Designing a nanobody against an Hpt domain-containing protein from Achromobacter marplatensis

Target: MPHDPKVPQRGGEASRRADPGPAVPASLRRLFLDTMSSDVATLEQSLAQRDGQAAQLMLHRIRGALAMVKLTEILTRVDAFDTQVRRDGWNEHAFRMASRLMLELRAFLVQV

Starting nanobody, numbered sequentially along the chain: EVQLVESGGGLVQAGGSLRLSCVASGIGADLTFMAWYRQPPGNERDWVATIFRTTTSYADSVKGRFTVSRDNAKNTLYLQMNSLEPEDTATYYCWDFYRDIWGQGTLVTVSS

Structure prediction before any mutation:
């Protein structure tokens, strides 16, 4: 199940539940990586500056990108966090939860 | 596993200065995104300062008096606290954003 993520061979056994297989089409992979990495880095900067408004904007862009490539598992987590922050605001709990989301986003980007 | 240990707390008169240290140890220790928090007696933990790469930010109550810095060669985060006030009395914690881990804290008491 685990894998060799530099596997450019595209066999049909793309894995099943959390398998990061061909979720991002190969022809779009470079553009997706560049754009998403930049947006995640900007989100990090916004969080470091405690700028909730800027963080919210970047979270929206990241959510949109994930939705366009139909990455439903990580999108579900991003949507849940976005909903919570829109409801409760950028309080200390939100900033701590953002650390966990950022860990997941960065781990995902390594796998793409 | 990464561990954080704060030190440098103590008793100081109002107007005095103190420098806190937070030493990170363990495989993969990395101080790229760190913060200082403080917990006044009987109160919740409040954000004090954040450092992300070269960007720093501060709570309004400490701006101009406190400076966060990092020495990567020593895996150590610092908080220089000047012009201390009794309201700065608290247990001070360092926080690793990406790992969501805290140190055990170091007590600072500012007497009037």
């Amino acid at each position: 199940m685990p894998h060799d993520p530099k596997v450019p061979q595209r066999g049909g056994e793309a894995s099943r539940r959390a398998d990061p297989g061909p979720a991002v089409p190969a022809s779009l992979r470079r553009l997706f990586l560049d754009t998403m990495s930049s947006d995640v880095a900007t989100l990090e900067q916004s969080l470091a500056q405690r700028d909730g408004q800027a963080a919210q904007l970047m979270l929206h862009r990241i959510r949109g990108a994930l939705a366009m490539v139909k990455l439903t598992e990580i999108l579900t987590r991003v949507d849940a966090f976005d909903t919570q922050v829109r409801r409760d605001g950028w309080n200390e709990h939100a900033f701590r939860m953002a650390s966990r989301l950022m860990l997941e986003l960065r781990a995902f980007l390594v796998q793409v | 596993e990464v561990q954080l240990v704060e030190s440098g707390g103590g008793l100081v008169q109002a107007g005095g200065s103190l420098r806190l240290s937070c030493v990170a140890s363990g495989i993969g220790a990395d101080l790229t995104f760190m913060a200082w928090y403080r917990q006044p007696p009987g109160n919740e933990r409040d954000w004090v300062a954040t450092i992300f790469r070269t960007t720093t930010s501060y709570a309004d109550s400490v701006k101009g008096r406190f400076t966060v810095s990092r020495d990567n060669a020593k895996n150590t985060l610092y908080l220089q606290m000047n012009s201390l006030e009794p309201e700065d009395t608290a247990t001070y914690y360092c926080w690793d954003f990406y790992r969501d881990i805290w140190g055990q804290g170091t007590l600072v008491t500012v007497s009037s």

All structures and binding effects described here are predicted by computation, and none is a laboratory measurement.

1. The starting nanobody is our reference, and this design makes two CDR3 edits, Y98R and D100E. Binder Y98 hydrogen-bonds to target E44 and lies against target E44 and R106, while binder D100 forms a salt bridge with target R100. Swapped into the reference, the pair is predicted to impair binding severely. No reliable pose emerges. An arginine near target R106 may be repelled, though the longer acid at 100 could also contribute.

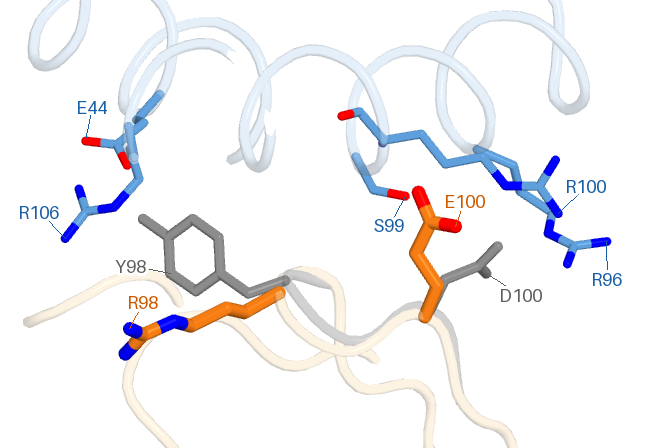
Y98R and D100E near target E44, R100 and R106, with old side chains in gray, new ones in orange and target residues in blue. Throughout, dashed lines are the polar contacts of just the one model drawn; some don't hold up in repeat predictions, and the text doesn't count them.

2. Y98E alone replaces the binder tyrosine that touches target E44 and R106. When it is introduced into the reference, predicted binding is greatly weakened. The nanobody cannot be placed with confidence. With oppositely charged target residues nearby, a long side chain of either charge may meet repulsion in this arrangement.

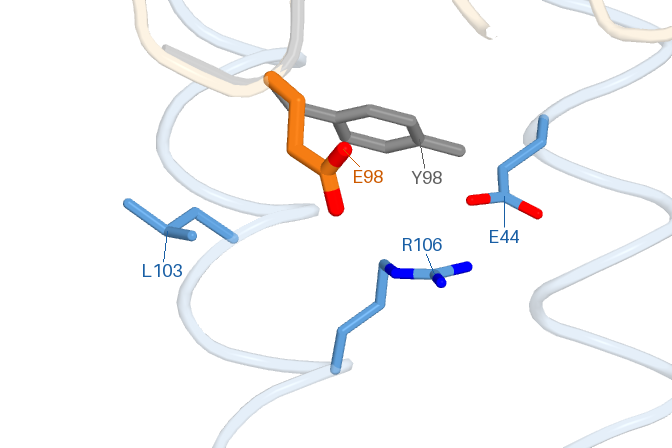
Y98E beside target E44, L103 and R106.

3. Let's talk about F33I and T54D. Binder F33, in CDR1, rests on target E44, L47 and A48, while binder T54, in CDR2, makes no lasting contact. Together the edits hurt predicted binding badly, leaving no dependable pose. Isoleucine may fail to cover the surface that a flat ring covers, but the added negative charge is also a suspect.

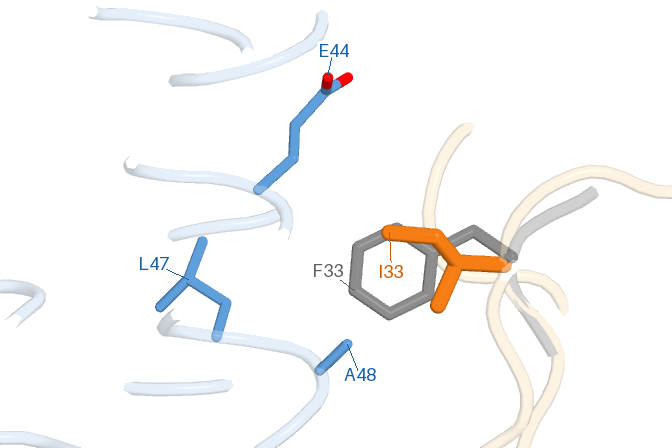
F33I with target E44, L47 and A48.

4. F33I now comes with S57R. Besides the ring on target E44, L47 and A48, this replaces a CDR2 serine that hydrogen-bonds to the backbone of target A48 and touches target Q49. The prediction flags a large affinity loss, with no trustworthy pose. The recurrence of F33I suggests that the ring matters, although a bulky arginine at 57 could be disruptive by itself.

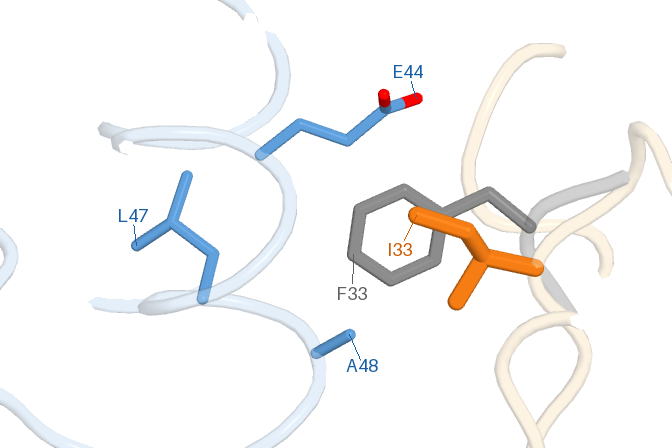
F33I and its target neighbours E44, L47 and A48.

5. S57G and Y98T shrink the binder serine at target A48 and Q49 and the tyrosine at target E44 and R106. Swapped into the reference, they boost predicted binding greatly, and this design becomes the reference. The pose shifts. Binder G57 only grazes the target, and T98 makes a backbone hydrogen bond to target R100. Binder F33 trades target L47 and A48 for M102 and L103, while binder F52 trades target Q45 for L47. The smaller residues may let these rings settle onto a more hydrophobic surface, but neither edit can be credited alone.

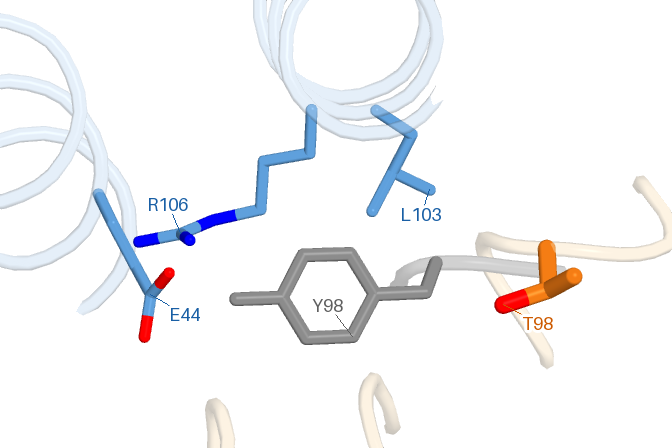
Y98T among target E44, L103 and R106.

6. F97W and D100G both lie in CDR3. Binder F97 sits against target R96 and S99, its backbone hydrogen-bonded to target R100, which binder D100 also touches. When the pair is introduced, modelled binding is much weaker and no convincing pose remains. Tryptophan may be too large for this spot, and glycine both removes a charge and may loosen the loop.

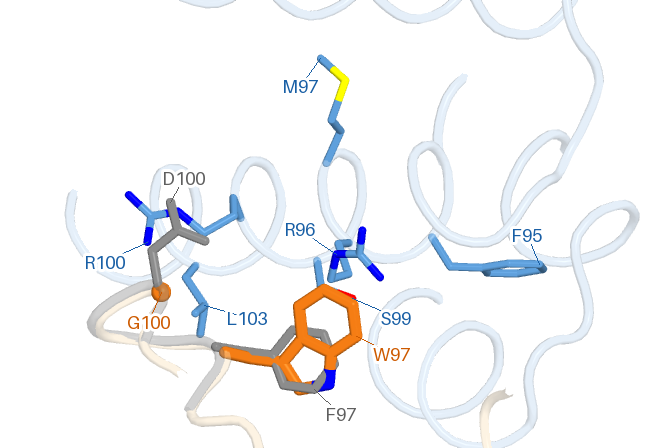
F97W and D100G near target R96, S99, R100 and L103.

7. Consider F33L with G57A. Binder F33 now contacts target E44, M102 and L103, and binder G57 just brushes target A48 and Q49. The edits hurt predicted binding heavily, and the pose becomes uncertain. Leucine keeps the hydrophobicity but loses the flat face, which may be what counts at 33. Alternatively, even a methyl group at 57 may obstruct the shifted pose.

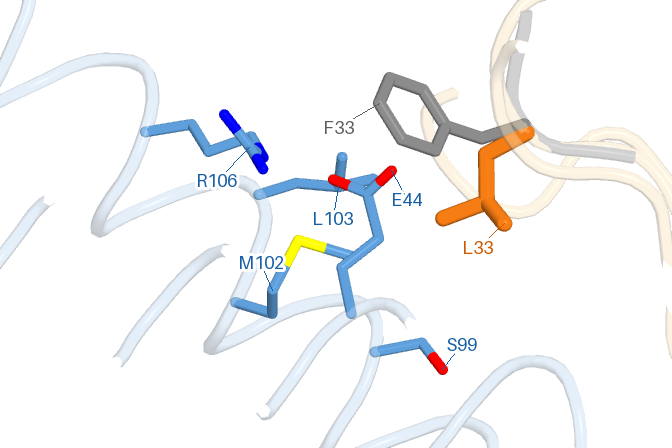
F33L facing target E44, M102, L103 and R106.

8. F33Y adds a hydroxyl to the ring on target E44, M102 and L103, and R99M replaces a CDR3 arginine that hardly reaches target R100. The prediction flags a clear affinity gain, and both edits join the reference. Binder Y33 keeps the ring's contacts and hydrogen-bonds to target R106, and framework Y37 gains packing against target E92. Binder M99 has no stable contact. The new hydrogen bond is a plausible cause, but so is removing a positive charge near target R100.

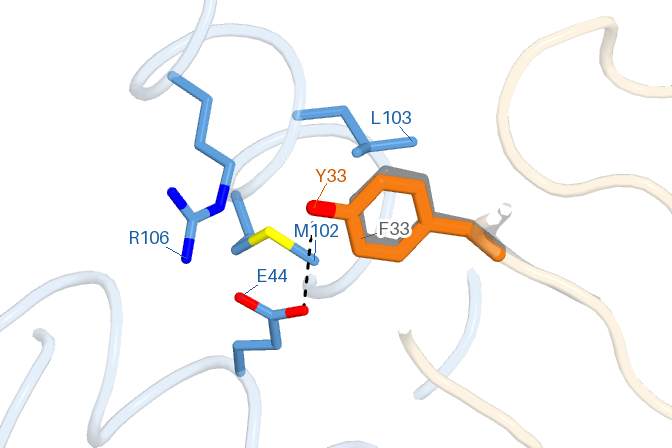
F33Y with target E44, M102, L103 and R106.

9. F52M and T55S are CDR2 edits. Binder F52 spans target E44, L47, A48, S99 and M102, and binder T55 leans on target Q45, A48 and Q49. Swapped into the reference, the pair sharply impairs predicted binding. M52 no longer reaches target S99 or M102, and S55 only skims the surface. Binder W95 gains target R100, but binder Y33, W47 and F97 lose their packing on target E44, E92 and R96, respectively. The ring at 52 probably braces the interface across both target helices, though the lost threonine methyl may matter too.

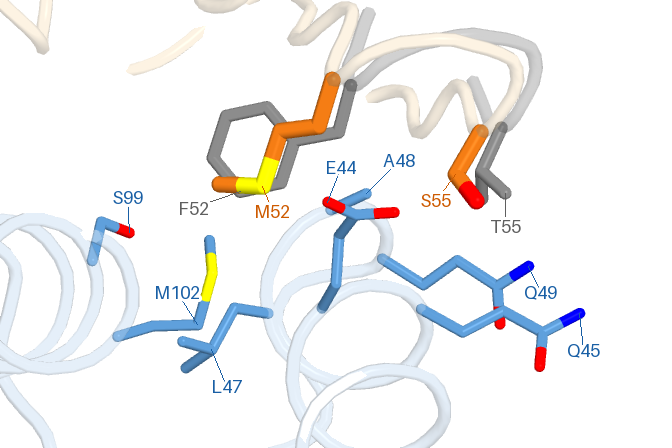
F52M and T55S with target E44, Q45, L47, A48, Q49, S99 and M102.

10. R53I and D100S each remove a charge. Binder R53, in CDR2, forms a salt bridge with target E44 while lying near the like-charged target R106, and binder D100 touches target R100 only lightly. When both are introduced, predicted binding falls steeply, with no credible pose. Losing the salt bridge to target E44 may outweigh any relief from repulsion, although the aspartate's share is unknown.

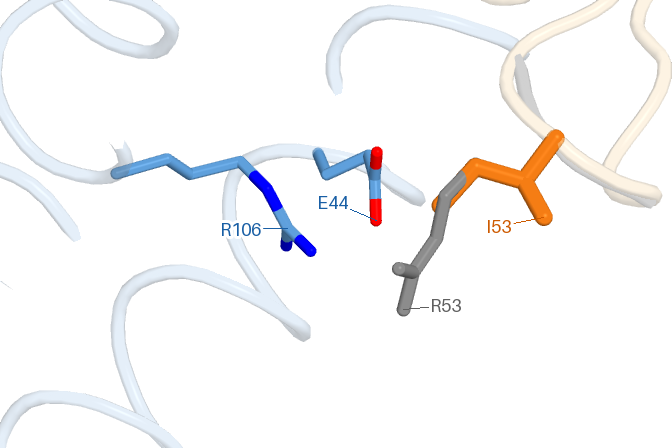
R53I near target E44 and R106.

11. Let's talk about G57Y and T98Q. Binder G57 makes marginal contact with target A48 and Q49, as does binder T98 with target R100 and L103. Enlarging both hurts predicted binding severely, and no pose can be trusted. A light contact need not mean spare room: glycine may be what allows CDR2 to approach closely. The glutamine's effect cannot be separated out.

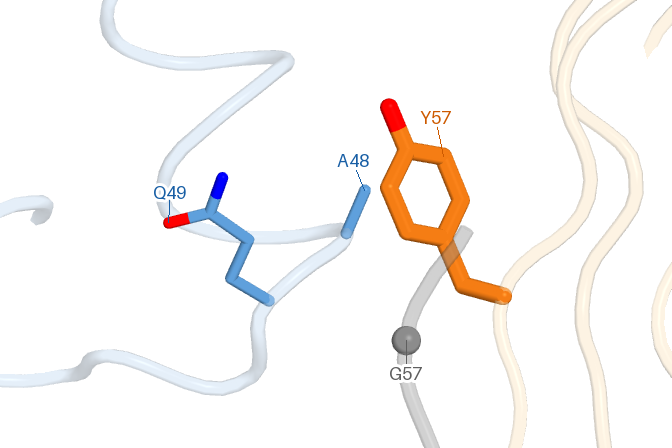
G57Y beside target A48 and Q49.

12. Y33R replaces the binder ring that lies on target E44, M102 and L103 and hydrogen-bonds to target R106. It comes with D100I, at the edge of target R100. The prediction flags a major affinity loss, without a well-defined pose. Arginine could pair with target E44, but it would also approach target R106 and probably cover the hydrophobic patch poorly. Removing the acid at 100 may add to the cost.

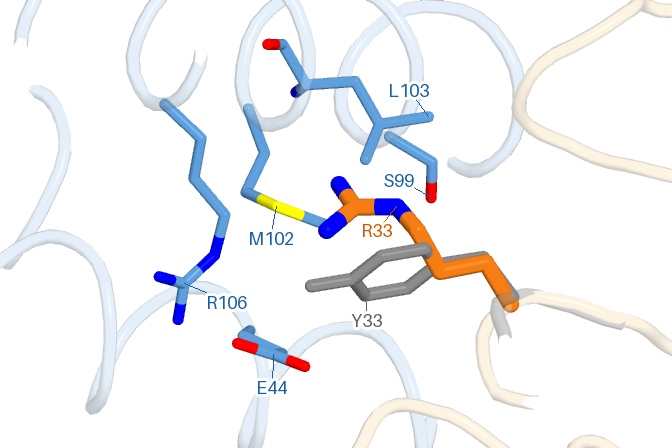
Y33R among target E44, M102, L103 and R106.

13. F97V alone shrinks the CDR3 residue lying against target R96 and S99. Swapped into the reference, it clearly boosts predicted binding and is carried forward. Binder V97 packs against target S99, R100 and L103, with a backbone hydrogen bond to target R100, and binder W95 gains contact with that same arginine. A compact branched side chain probably lets the loop sit closer to the helix, which also fits the loss seen in the design carrying F97W.

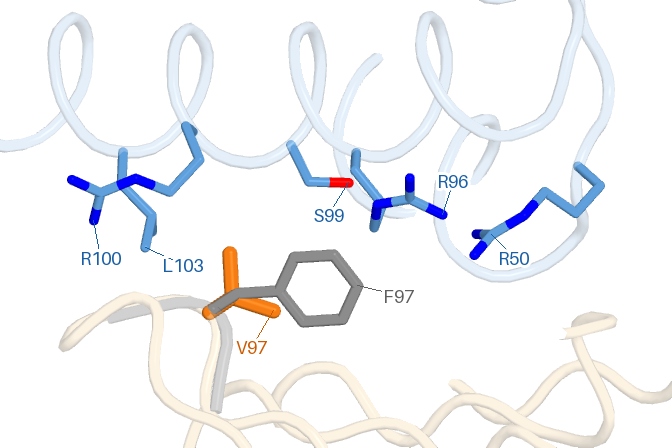
F97V with target R96, S99, R100 and L103.

14. F52Y adds a hydroxyl to the binder ring nestled among target E44, L47, A48, S99 and M102. When it is introduced, predicted binding is drastically weakened and no reliable pose is found. This site likely has neither room nor a good partner for a buried polar group. The substitution that features in a gain at 33 thus has a very different result at 52.

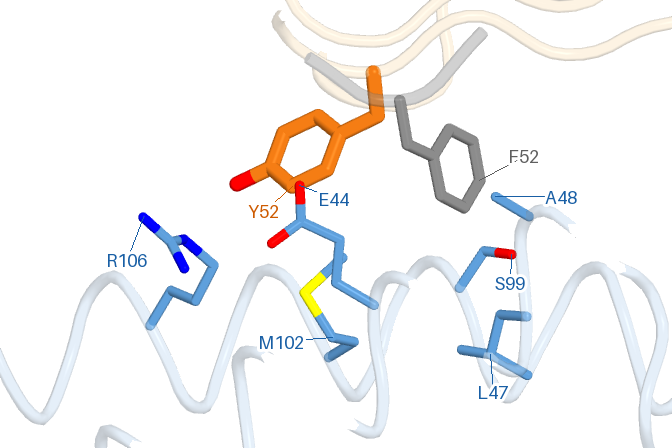
F52Y surrounded by target E44, L47, A48, S99 and M102.

15. Consider R53T with D100S. In the present reference, binder R53 forms a salt bridge with target E44, and binder D100 forms one with target R100. The edits hurt predicted binding greatly. T53 hydrogen-bonds to target E44 and S100 still touches target R100, but both salt bridges disappear. Binder T55 also loses target Q45, and binder W95 loses target R100. Neutral contacts seem to be poor substitutes for charge pairs here, though we cannot say which pair matters more.

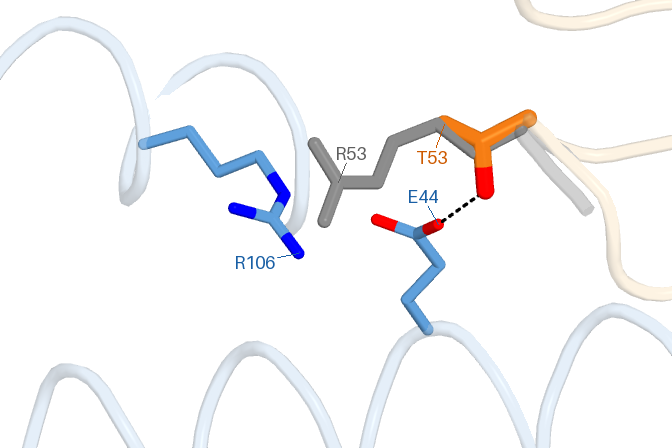
R53T near target E44 and R106.

16. T98Y restores the starting tyrosine where binder T98 hydrogen-bonds through its backbone to target R100. The prediction flags essentially no change in affinity, so the reference keeps threonine. Y98 retains the backbone bond and adds packing on target L103, without evident benefit. In this setting the backbone may matter more than the side chain, which cautions against crediting Y98T alone for the gain in design 5.

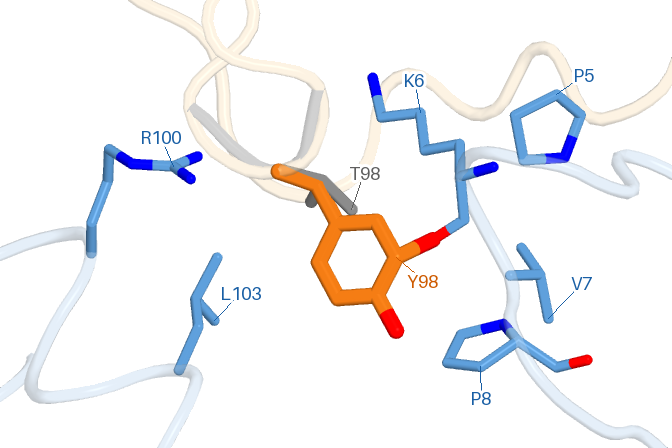
T98Y with target P5, K6, V7, P8, R100 and L103.

The best design overall is design 13, which carries F33Y, S57G, F97V, Y98T and R99M. Its interface is modelled with confidence, and it is predicted to bind far better than the starting nanobody.

Its sequence: EVQLVESGGGLVQAGGSLRLSCVASGIGADLTYMAWYRQPPGNERDWVATIFRTTTGYADSVKGRFTVSRDNAKNTLYLQMNSLEPEDTATYYCWDVTMDIWGQGTLVTVSS

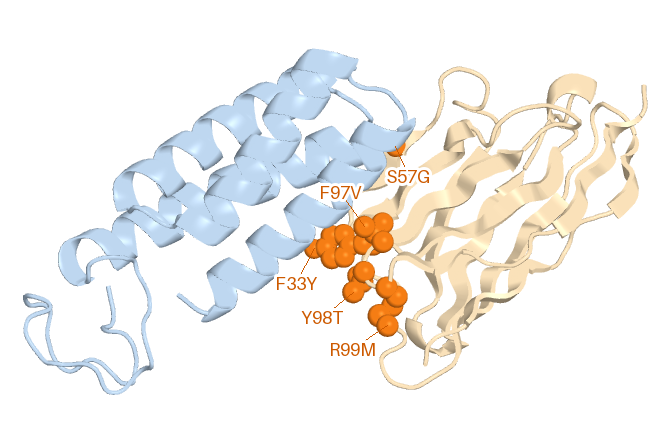
The whole final complex, with the target in pale blue, the binder in pale orange and side chains that differ from the start as orange spheres.

The predictions favor a binder that bridges two helical stretches of the target, E44 to Q49 and E92 to R106. At the centre they favor phenylalanine at binder 52, against target L47, A48 and M102, and tyrosine at binder 33, lying on target M102 and L103 and hydrogen-bonding to target E44 and R106. Around these rings they favor complementary charges, with binder R53 at target E44 and binder D100 at target R100.

In CDR3, the predictions favor a compact hydrophobic residue at 97, with the backbone of 97 and 98 bonding to target R100. Threonine and tyrosine both serve at 98. Glycine at 57 and methionine at 99 accompany gains, though neither is tested alone. The remaining support is never varied: binder Y37 and W47 meet target R50 and E92, and binder W95 and W102 meet target R96.

The clearest things to avoid are tyrosine at binder 52 and, in the starting pose, glutamate at 98. Evidence from paired edits also argues against losing the ring at 33 or 52, enlarging G57, placing tryptophan at 97, and neutralizing binder R53 or D100.